The target is a DUF1476 domain-containing protein from Alphaproteobacteria: MTTFNDREKGFEAKFSHDQDLQFRVRMRRNKLAGLWAAELLGLEGKAAQTYAKACCEADFEVPGDQDVIDKIRGDLTAKGIDRSDHLIQAELDRLMIVAKEEIAAEEG

The starting design is a 65-residue minibinder: QLSRRQRRRIALKLMLMYLLEKAKRKRRSGKASEEEEEVIAEIEAMLDNPDFDDDEAFDVVFDLL

Modelled complex:
């Protein structure tokens, strides 16, 4: 077994342990946040789903909430809808609780 | 050491494995629909393909979020 092989297996184990639940909950939250923002933008049906997917993609590769906040605020501003980063973060925090509850019920 | 793309693919693979096990548990309890059987087959095909398309895998994960 090589040193590179051991490092990769160690990363996969750590990633799975640290990321599995947090990742699922964060992605559910981002989907919910995207649907919330899509409603403000006047998007419905498939367009709303496509927007929510873009919101999930914005936060998929890099931890932290700023990329999804920047996307939502920028899109709302472009439509003339005034929402501060503070208000968007407050909605993300609320939706994190919702996401945790939804995933717990599904596991349950 | 691992690139952003490699980390994304690992995360997608792990999420697909979780979703597959969830669907199989539902199937073993006798509650799986015909659509859920198709989801199982689709995820298994992706996990068996070492060159799976990142964007296709993300779409499957997103649809099940």
């Amino acid at each position: 077994m090589t040193t590179f092989n051991d490092r990769e297996k160690g990363f996969e184990a750590k990633f799975s342990h640290d990321q599995d639940l947090q990742f699922r909950v964060r992605m559910r939250r981002n989907k919910l946040a995207g649907l919330w923002a899509a409603e403000l933008l006047g998007l419905e049906g498939k367009a709303a789903q496509t927007y929510a997917k873009a919101c999930c993609e914005a936060d998929f590769e890099v931890p932290g909430d700023q990329d999804v906040i920047d996307k939502i605020r920028g899109d709302l501003t472009a439509k003339g809808i005034d929402r501060s980063d503070h208000l968007i973060q407050a909605e993300l925090d609320r939706l994190m609780i919702v996401a945790k509850e939804e995933i717990a019920a599904e596991e349950g | 050491q691992l690139s952003r793309r490699q980390r994304r693919r690992i995360a997608l693979k792990l999420m697909l494995m979780y979703l597959l096990e969830k669907a199989k548990r539902k199937r073993r309890s006798g509650k799986a629909s015909e659509e859920e059987e198709e989801v199982i087959a689709e995820i298994e095909a992706m996990l068996d393909n070492p060159d799976f398309d990142d964007d296709e895998a993300f779409d499957v994960v997103f649809d099940l979020l």

Every structure and outcome here is computed from a predicted interface, and none is measured.

The site is largely helical and mixes nonpolar side chains with charges of both signs. At the start, the binder's first helix lies along target Phe11, Phe15, Phe23 and Arg24 and reaches a loop bearing Phe60 and Glu61. Its third helix covers target Lys31, Ala52, Lys53, Cys56 and Glu57. This design is the current lead until a trial improves on it.

The first trial makes the replacement Leu14Arg in the binder's first helix, and in silico it looks like an upgrade. Leucine rests against target Phe15 and Ser16, whereas arginine forms a salt bridge with target Asp20. Binder Tyr18 also reaches that aspartate, while contacts with target Phe11, Glu12 and Phe15 are lost elsewhere. The new charge pair appears to outweigh these losses, and Arg14 is carried forward.

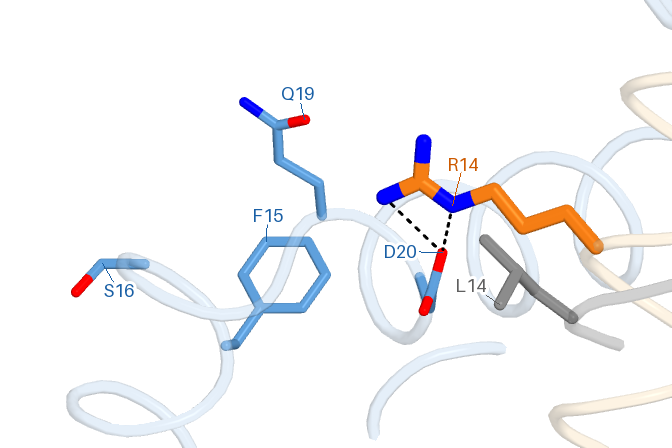
Leu14Arg, with the old side chain in gray, the new one in orange, and target Phe15, Ser16, Gln19 and Asp20 in blue. In every panel, a dashed line is a polar contact in that particular model; the discussion ignores those that don't recur across predictions.

With Arg14Lys, the binder is expected to track the current lead closely. Lysine keeps the salt bridge to target Asp20, although it no longer lies snugly against that residue. Positive charge therefore seems to matter more here than the particular shape of arginine. Arg14 stays.

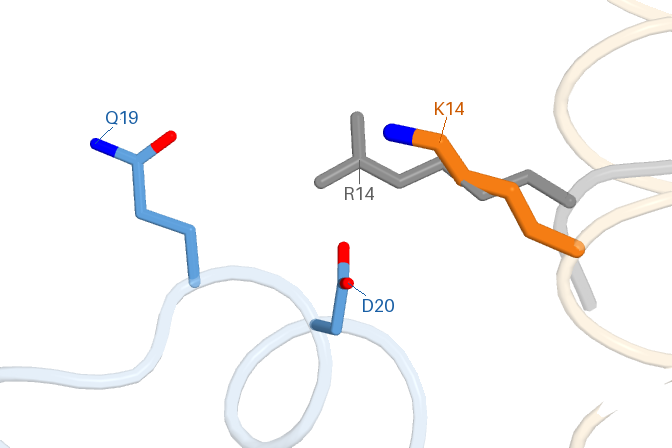
Arg14Lys beside target Gln19 and Asp20.

The predicted effect of Lys22Glu together with Phe62Tyr is positive. In the first helix, binder Lys22 sits against the like charge of target Arg24, and glutamate turns that encounter into a salt bridge, though it lies near target Glu107. In the third helix, tyrosine preserves the ring's contacts with target Lys31, Ala52, Lys53 and Cys56 and adds hydrogen bonds to the side chain and backbone of target Gln49. Either replacement could account for the gain, and both enter the current lead.

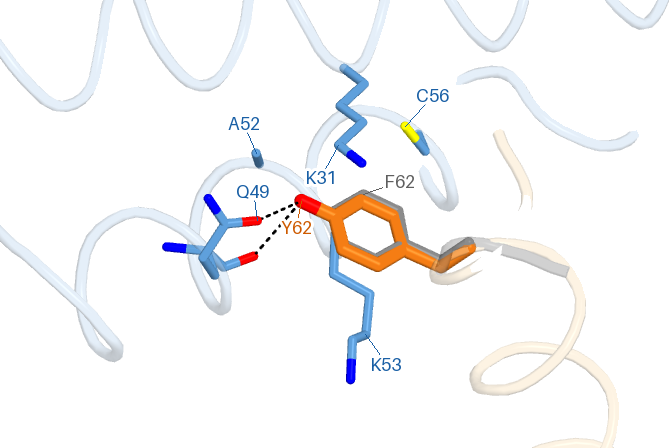
Phe62Tyr among target Lys31, Gln49, Ala52, Lys53 and Cys56.

The next trial examines Ala11Asp with Met15Leu, both in the first helix. Modelled binding is essentially unaffected. Binder Asp11 still touches target Phe60 and also meets Phe23. Binder Leu15 keeps target Phe23 but exchanges Arg24 for Met27 and Phe60. The pair seems to redistribute contacts over the same patch without net benefit, and neither is kept.

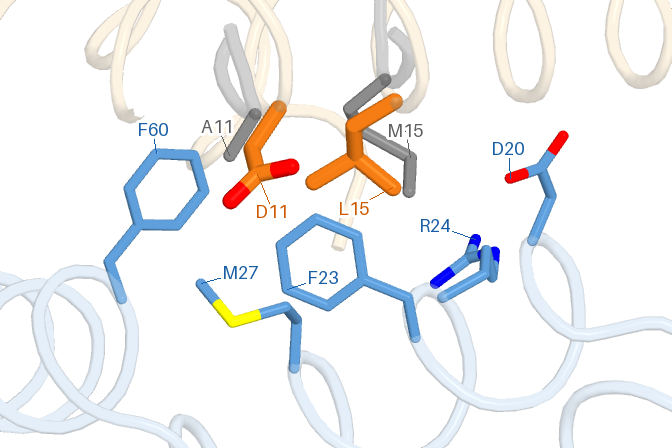
Met15Leu and Ala11Asp with target Asp20, Phe23, Arg24, Met27 and Phe60.

A mutant carrying Ala11Val and Met15Trp is predicted to bind less avidly than the current lead. Valine adds target Glu61 to its contact with Phe60, and tryptophan adds target Asp20 to Phe23 and Arg24. However, binder Tyr18 and Leu19 lose their hold on target Arg24, and binder Tyr62 loses its bond to the backbone of target Gln49. The bulky indole may displace its neighbors, although its effect cannot be separated from that of the valine. Both are dropped.

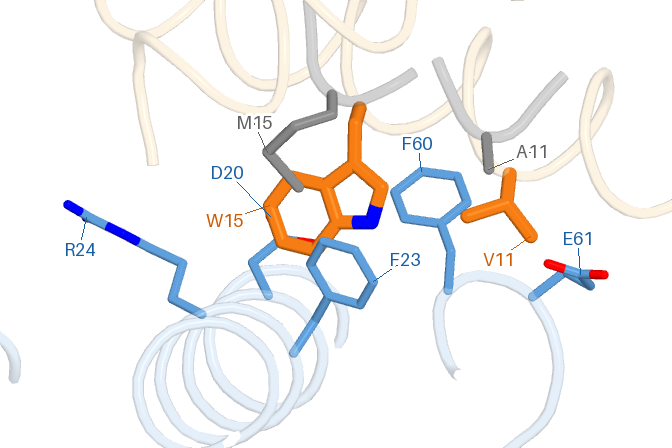
Met15Trp and Ala11Val with target Asp20, Phe23, Arg24, Phe60 and Glu61.

Checked in silico, Tyr18Met with Tyr62Ala looks like a severe downgrade. Methionine in the first helix stays against target Asp20 and Arg24 but lacks tyrosine's hydrogen bond to Glu107. Alanine retains only target Lys53, giving up Lys31, Ala52, Cys56 and the hydrogen bonds to Gln49. Removing the ring at position 62 is the likelier cause, though this trial does not isolate it. The current lead stands.

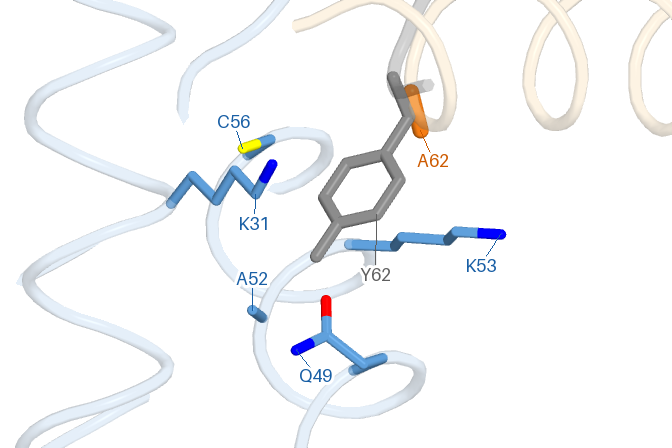
Tyr62Ala among target Lys31, Gln49, Ala52, Lys53 and Cys56.

With Leu64His at the end of the third helix, predicted binding stays close to that of the current lead. Both residues bond to target Arg24 through their backbone, and binder Leu65 now does so too. A main-chain contact is plausibly indifferent to this change of side chain. Leu64 remains.

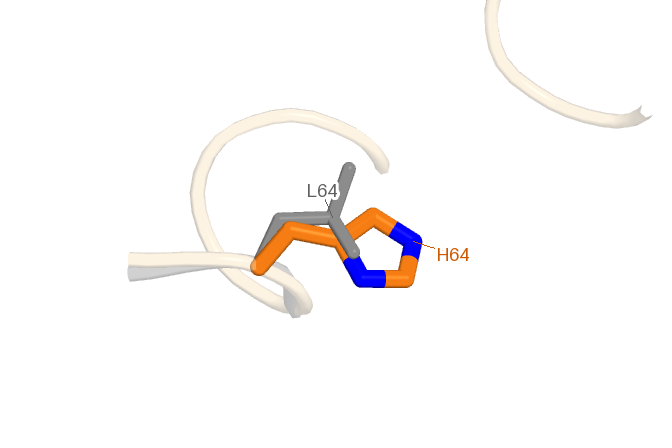
Leu64His, with no target residue close enough to be drawn.

The computed effect of Leu12Arg, in the first helix, is strongly negative. Leucine lies against target Phe60. Arginine also touches that ring and gains a salt bridge to target Glu57, while binder Arg7 loses contact with target Glu61. These contacts alone do not explain so large a loss. Possibly a charged group is costly to shield from water where leucine offers a compact nonpolar surface. Leu12 is retained.

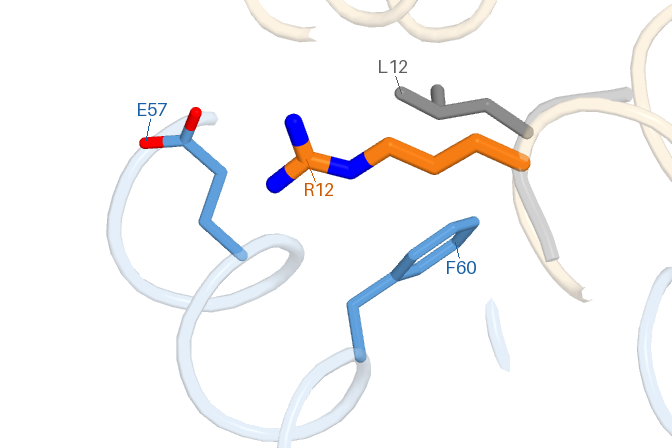
Leu12Arg beside target Glu57 and Phe60.

One helical turn away, Arg8Asp is examined, and modelled binding is greatly diminished. The salt bridge to target Glu57 disappears and the binder shifts on the target, so that aspartate meets target Phe23 and Phe60 and pairs with Arg26. Binder Ala11 leaves target Phe60, and binder Tyr18 leaves target Asp20. Repulsion from the acidic surface around target Glu57 and Glu61 may drive the rearrangement. The replacement is discarded.

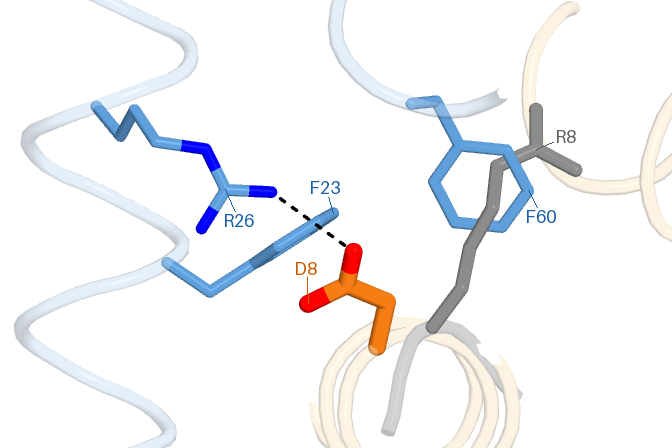
Arg8Asp near target Phe23, Arg26 and Phe60, with the old binder laid onto the new pose.

The Arg8Met mutant is expected to bind much as the current lead does. Methionine also forfeits the salt bridge to target Glu57, but it settles against target Phe60. The bridge thus appears replaceable by a nonpolar contact, which suggests that aspartate's penalty comes mainly from introducing a short, negative side chain. Arg8 stays.

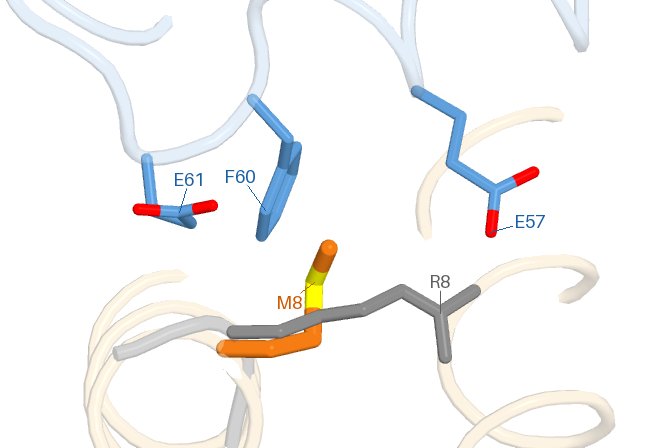
Arg8Met beside target Glu57, Phe60 and Glu61.

In silico, Tyr18Ile looks like a major upgrade. Isoleucine keeps the contacts with target Asp20 and Arg24 and surrenders the hydrogen bond to Glu107. The gains appear among its neighbors: binder Arg14 now bonds to the backbone of target Gln19 and touches Phe23, and binder Met15 reaches target Met27. The compact, branched side chain may let the first helix seat more closely, a benefit apparently worth more than the lost bond. Ile18 joins the current lead.

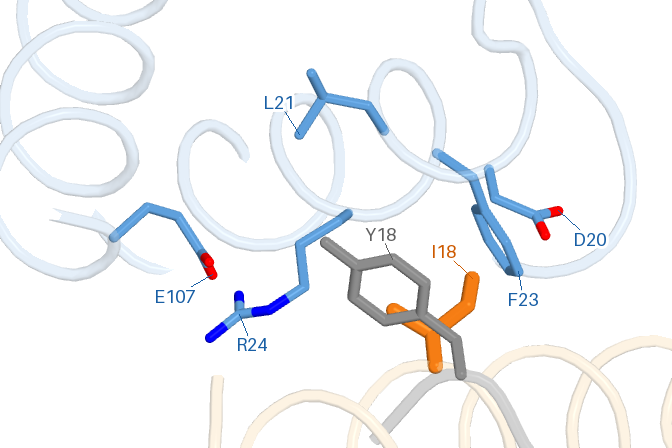
Tyr18Ile with target Asp20, Leu21, Phe23, Arg24 and Glu107.

With Met17Arg and Leu65Ile included, the binder is predicted to keep pace with the current lead. Position 17, in the first helix, makes no lasting contact with the target as either residue. At the binder's C terminus, isoleucine preserves the backbone hydrogen bonds to target Arg24 and Arg28 and the contacts with Met27 and Cys56, and it adds Lys31. The two isomers seem to do similar work. Neither replacement is adopted.

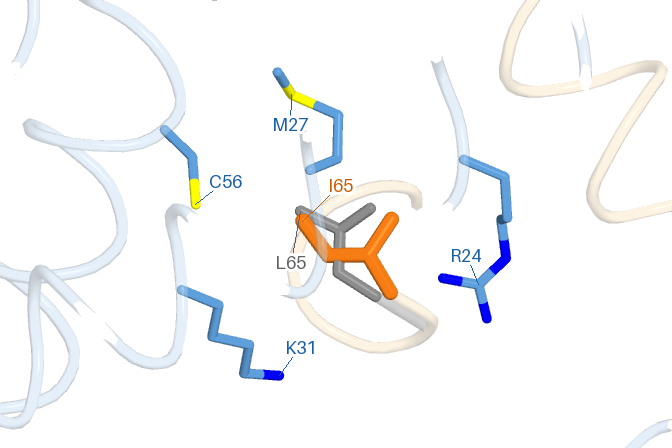
Leu65Ile among target Arg24, Met27, Lys31 and Cys56.

The effect of Tyr62Glu on predicted binding is sharply negative. Glutamate touches only target Lys53, losing Lys31, Gln49, Ala52 and Cys56, and it forms no salt bridge with either lysine. The lysines' hydrocarbon stems apparently help line a surface better suited to a ring than to a carboxylate. This single replacement also supports the idea that ring loss lies behind the earlier result with alanine. Tyr62 is kept.

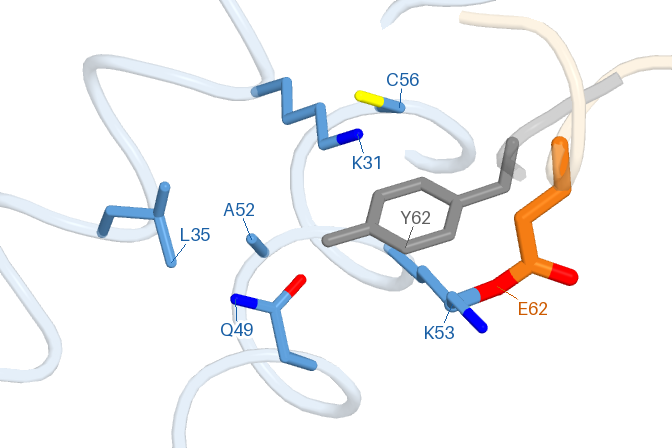
Tyr62Glu among target Lys31, Leu35, Gln49, Ala52, Lys53 and Cys56.

Here Gln1Ser and Phe58Met are examined together, and computed binding is little changed. The binder's first residue has no persistent target partner in either form. In the third helix, methionine covers target Lys53, Glu57 and Phe60 as phenylalanine does, but misses Cys56. A flexible nonpolar chain seems able to stand in for this ring. The current lead is unchanged.

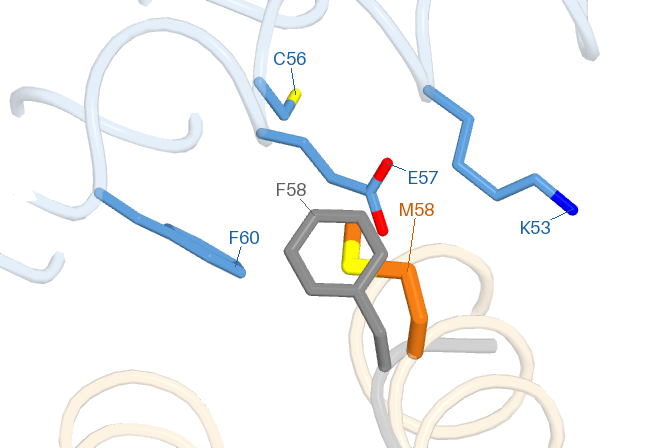
Phe58Met with target Lys53, Cys56, Glu57 and Phe60.

The Arg7Leu mutant is predicted to bind about as avidly as the current lead. Early in the first helix, arginine only grazes target Glu61, and leucine makes fuller contact with it. The positive charge appears to contribute little at this edge of the interface. Leucine is not carried forward.

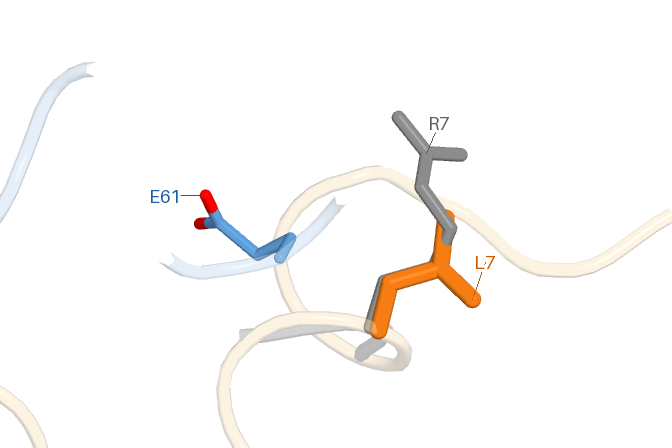
Arg7Leu beside target Glu61.

Combining Phe58Met with Leu65Ile looks like a wash in silico. As before, methionine gives up target Cys56 and isoleucine picks up target Lys31. Elsewhere, binder Arg7 gains a salt bridge to target Glu61, while binder Tyr62 loses its bond to the backbone of target Gln49. These and other small exchanges may offset one another, and the pair is set aside.

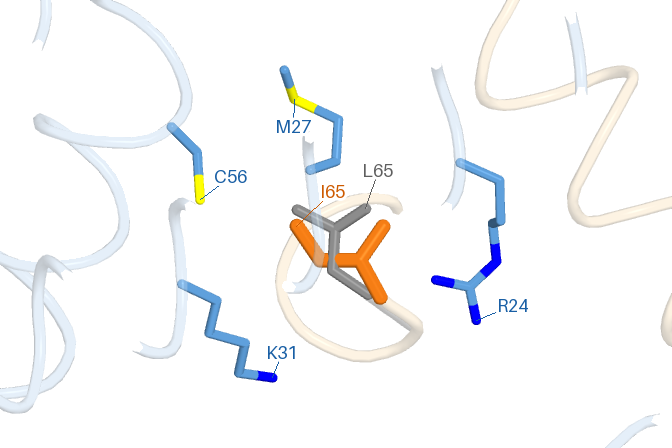
Leu65Ile with target Arg24, Met27, Lys31 and Cys56.

With Arg7Lys, the binder is expected to match the current lead. Lysine leans against target Glu61 without forming a salt bridge. Its similarity in outcome to both arginine and leucine points to a permissive position, and Arg7 stays.

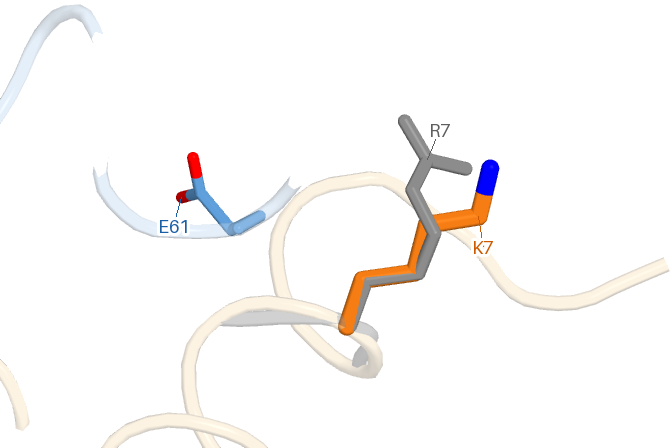
Arg7Lys beside target Glu61.

The best design overall carries Leu14Arg, Tyr18Ile, Lys22Glu and Phe62Tyr. It is predicted to bind far better than the starting design, and its interface is modelled with confidence.

Its sequence is: QLSRRQRRRIALKRMLMILLEEAKRKRRSGKASEEEEEVIAEIEAMLDNPDFDDDEAFDVVYDLL

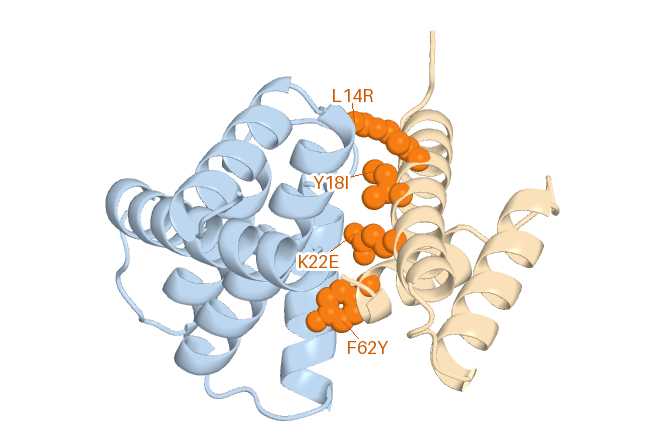
The final complex, with the target in pale blue, the binder in pale orange, and the side chains that differ from the start as orange spheres.

The predictions favor a first helix that combines a close nonpolar fit with well-placed charges. Binder position 14 calls for arginine or lysine opposite target Asp20, and position 18 strongly prefers isoleucine to tyrosine against target Asp20 and Arg24. Binder Ala11, Leu12 and Met15 together cover the patch formed by target Phe23, Met27 and Phe60. Binder Glu22 complements target Arg24, although its benefit is seen only in company with Tyr62.

On the third helix, the predictions favor an aromatic ring at position 62, where tyrosine lies among target Lys31, Ala52, Lys53 and Cys56 and bonds to Gln49. Nonpolar residues at binder positions 58 and 65 flank it, binder Asp59 pairs with target Lys53, and the binder's C-terminal backbone engages target Arg24 and Arg28. Binder positions 1, 7, 17 and 64 tolerate the replacements tried.

The changes to avoid, by the same predictions, are aspartate at binder position 8, arginine at 12, loss of the ring at 62, and valine at 11 combined with tryptophan at 15. On this target, a new salt bridge appears to help only when it is compatible with the nonpolar fit around it.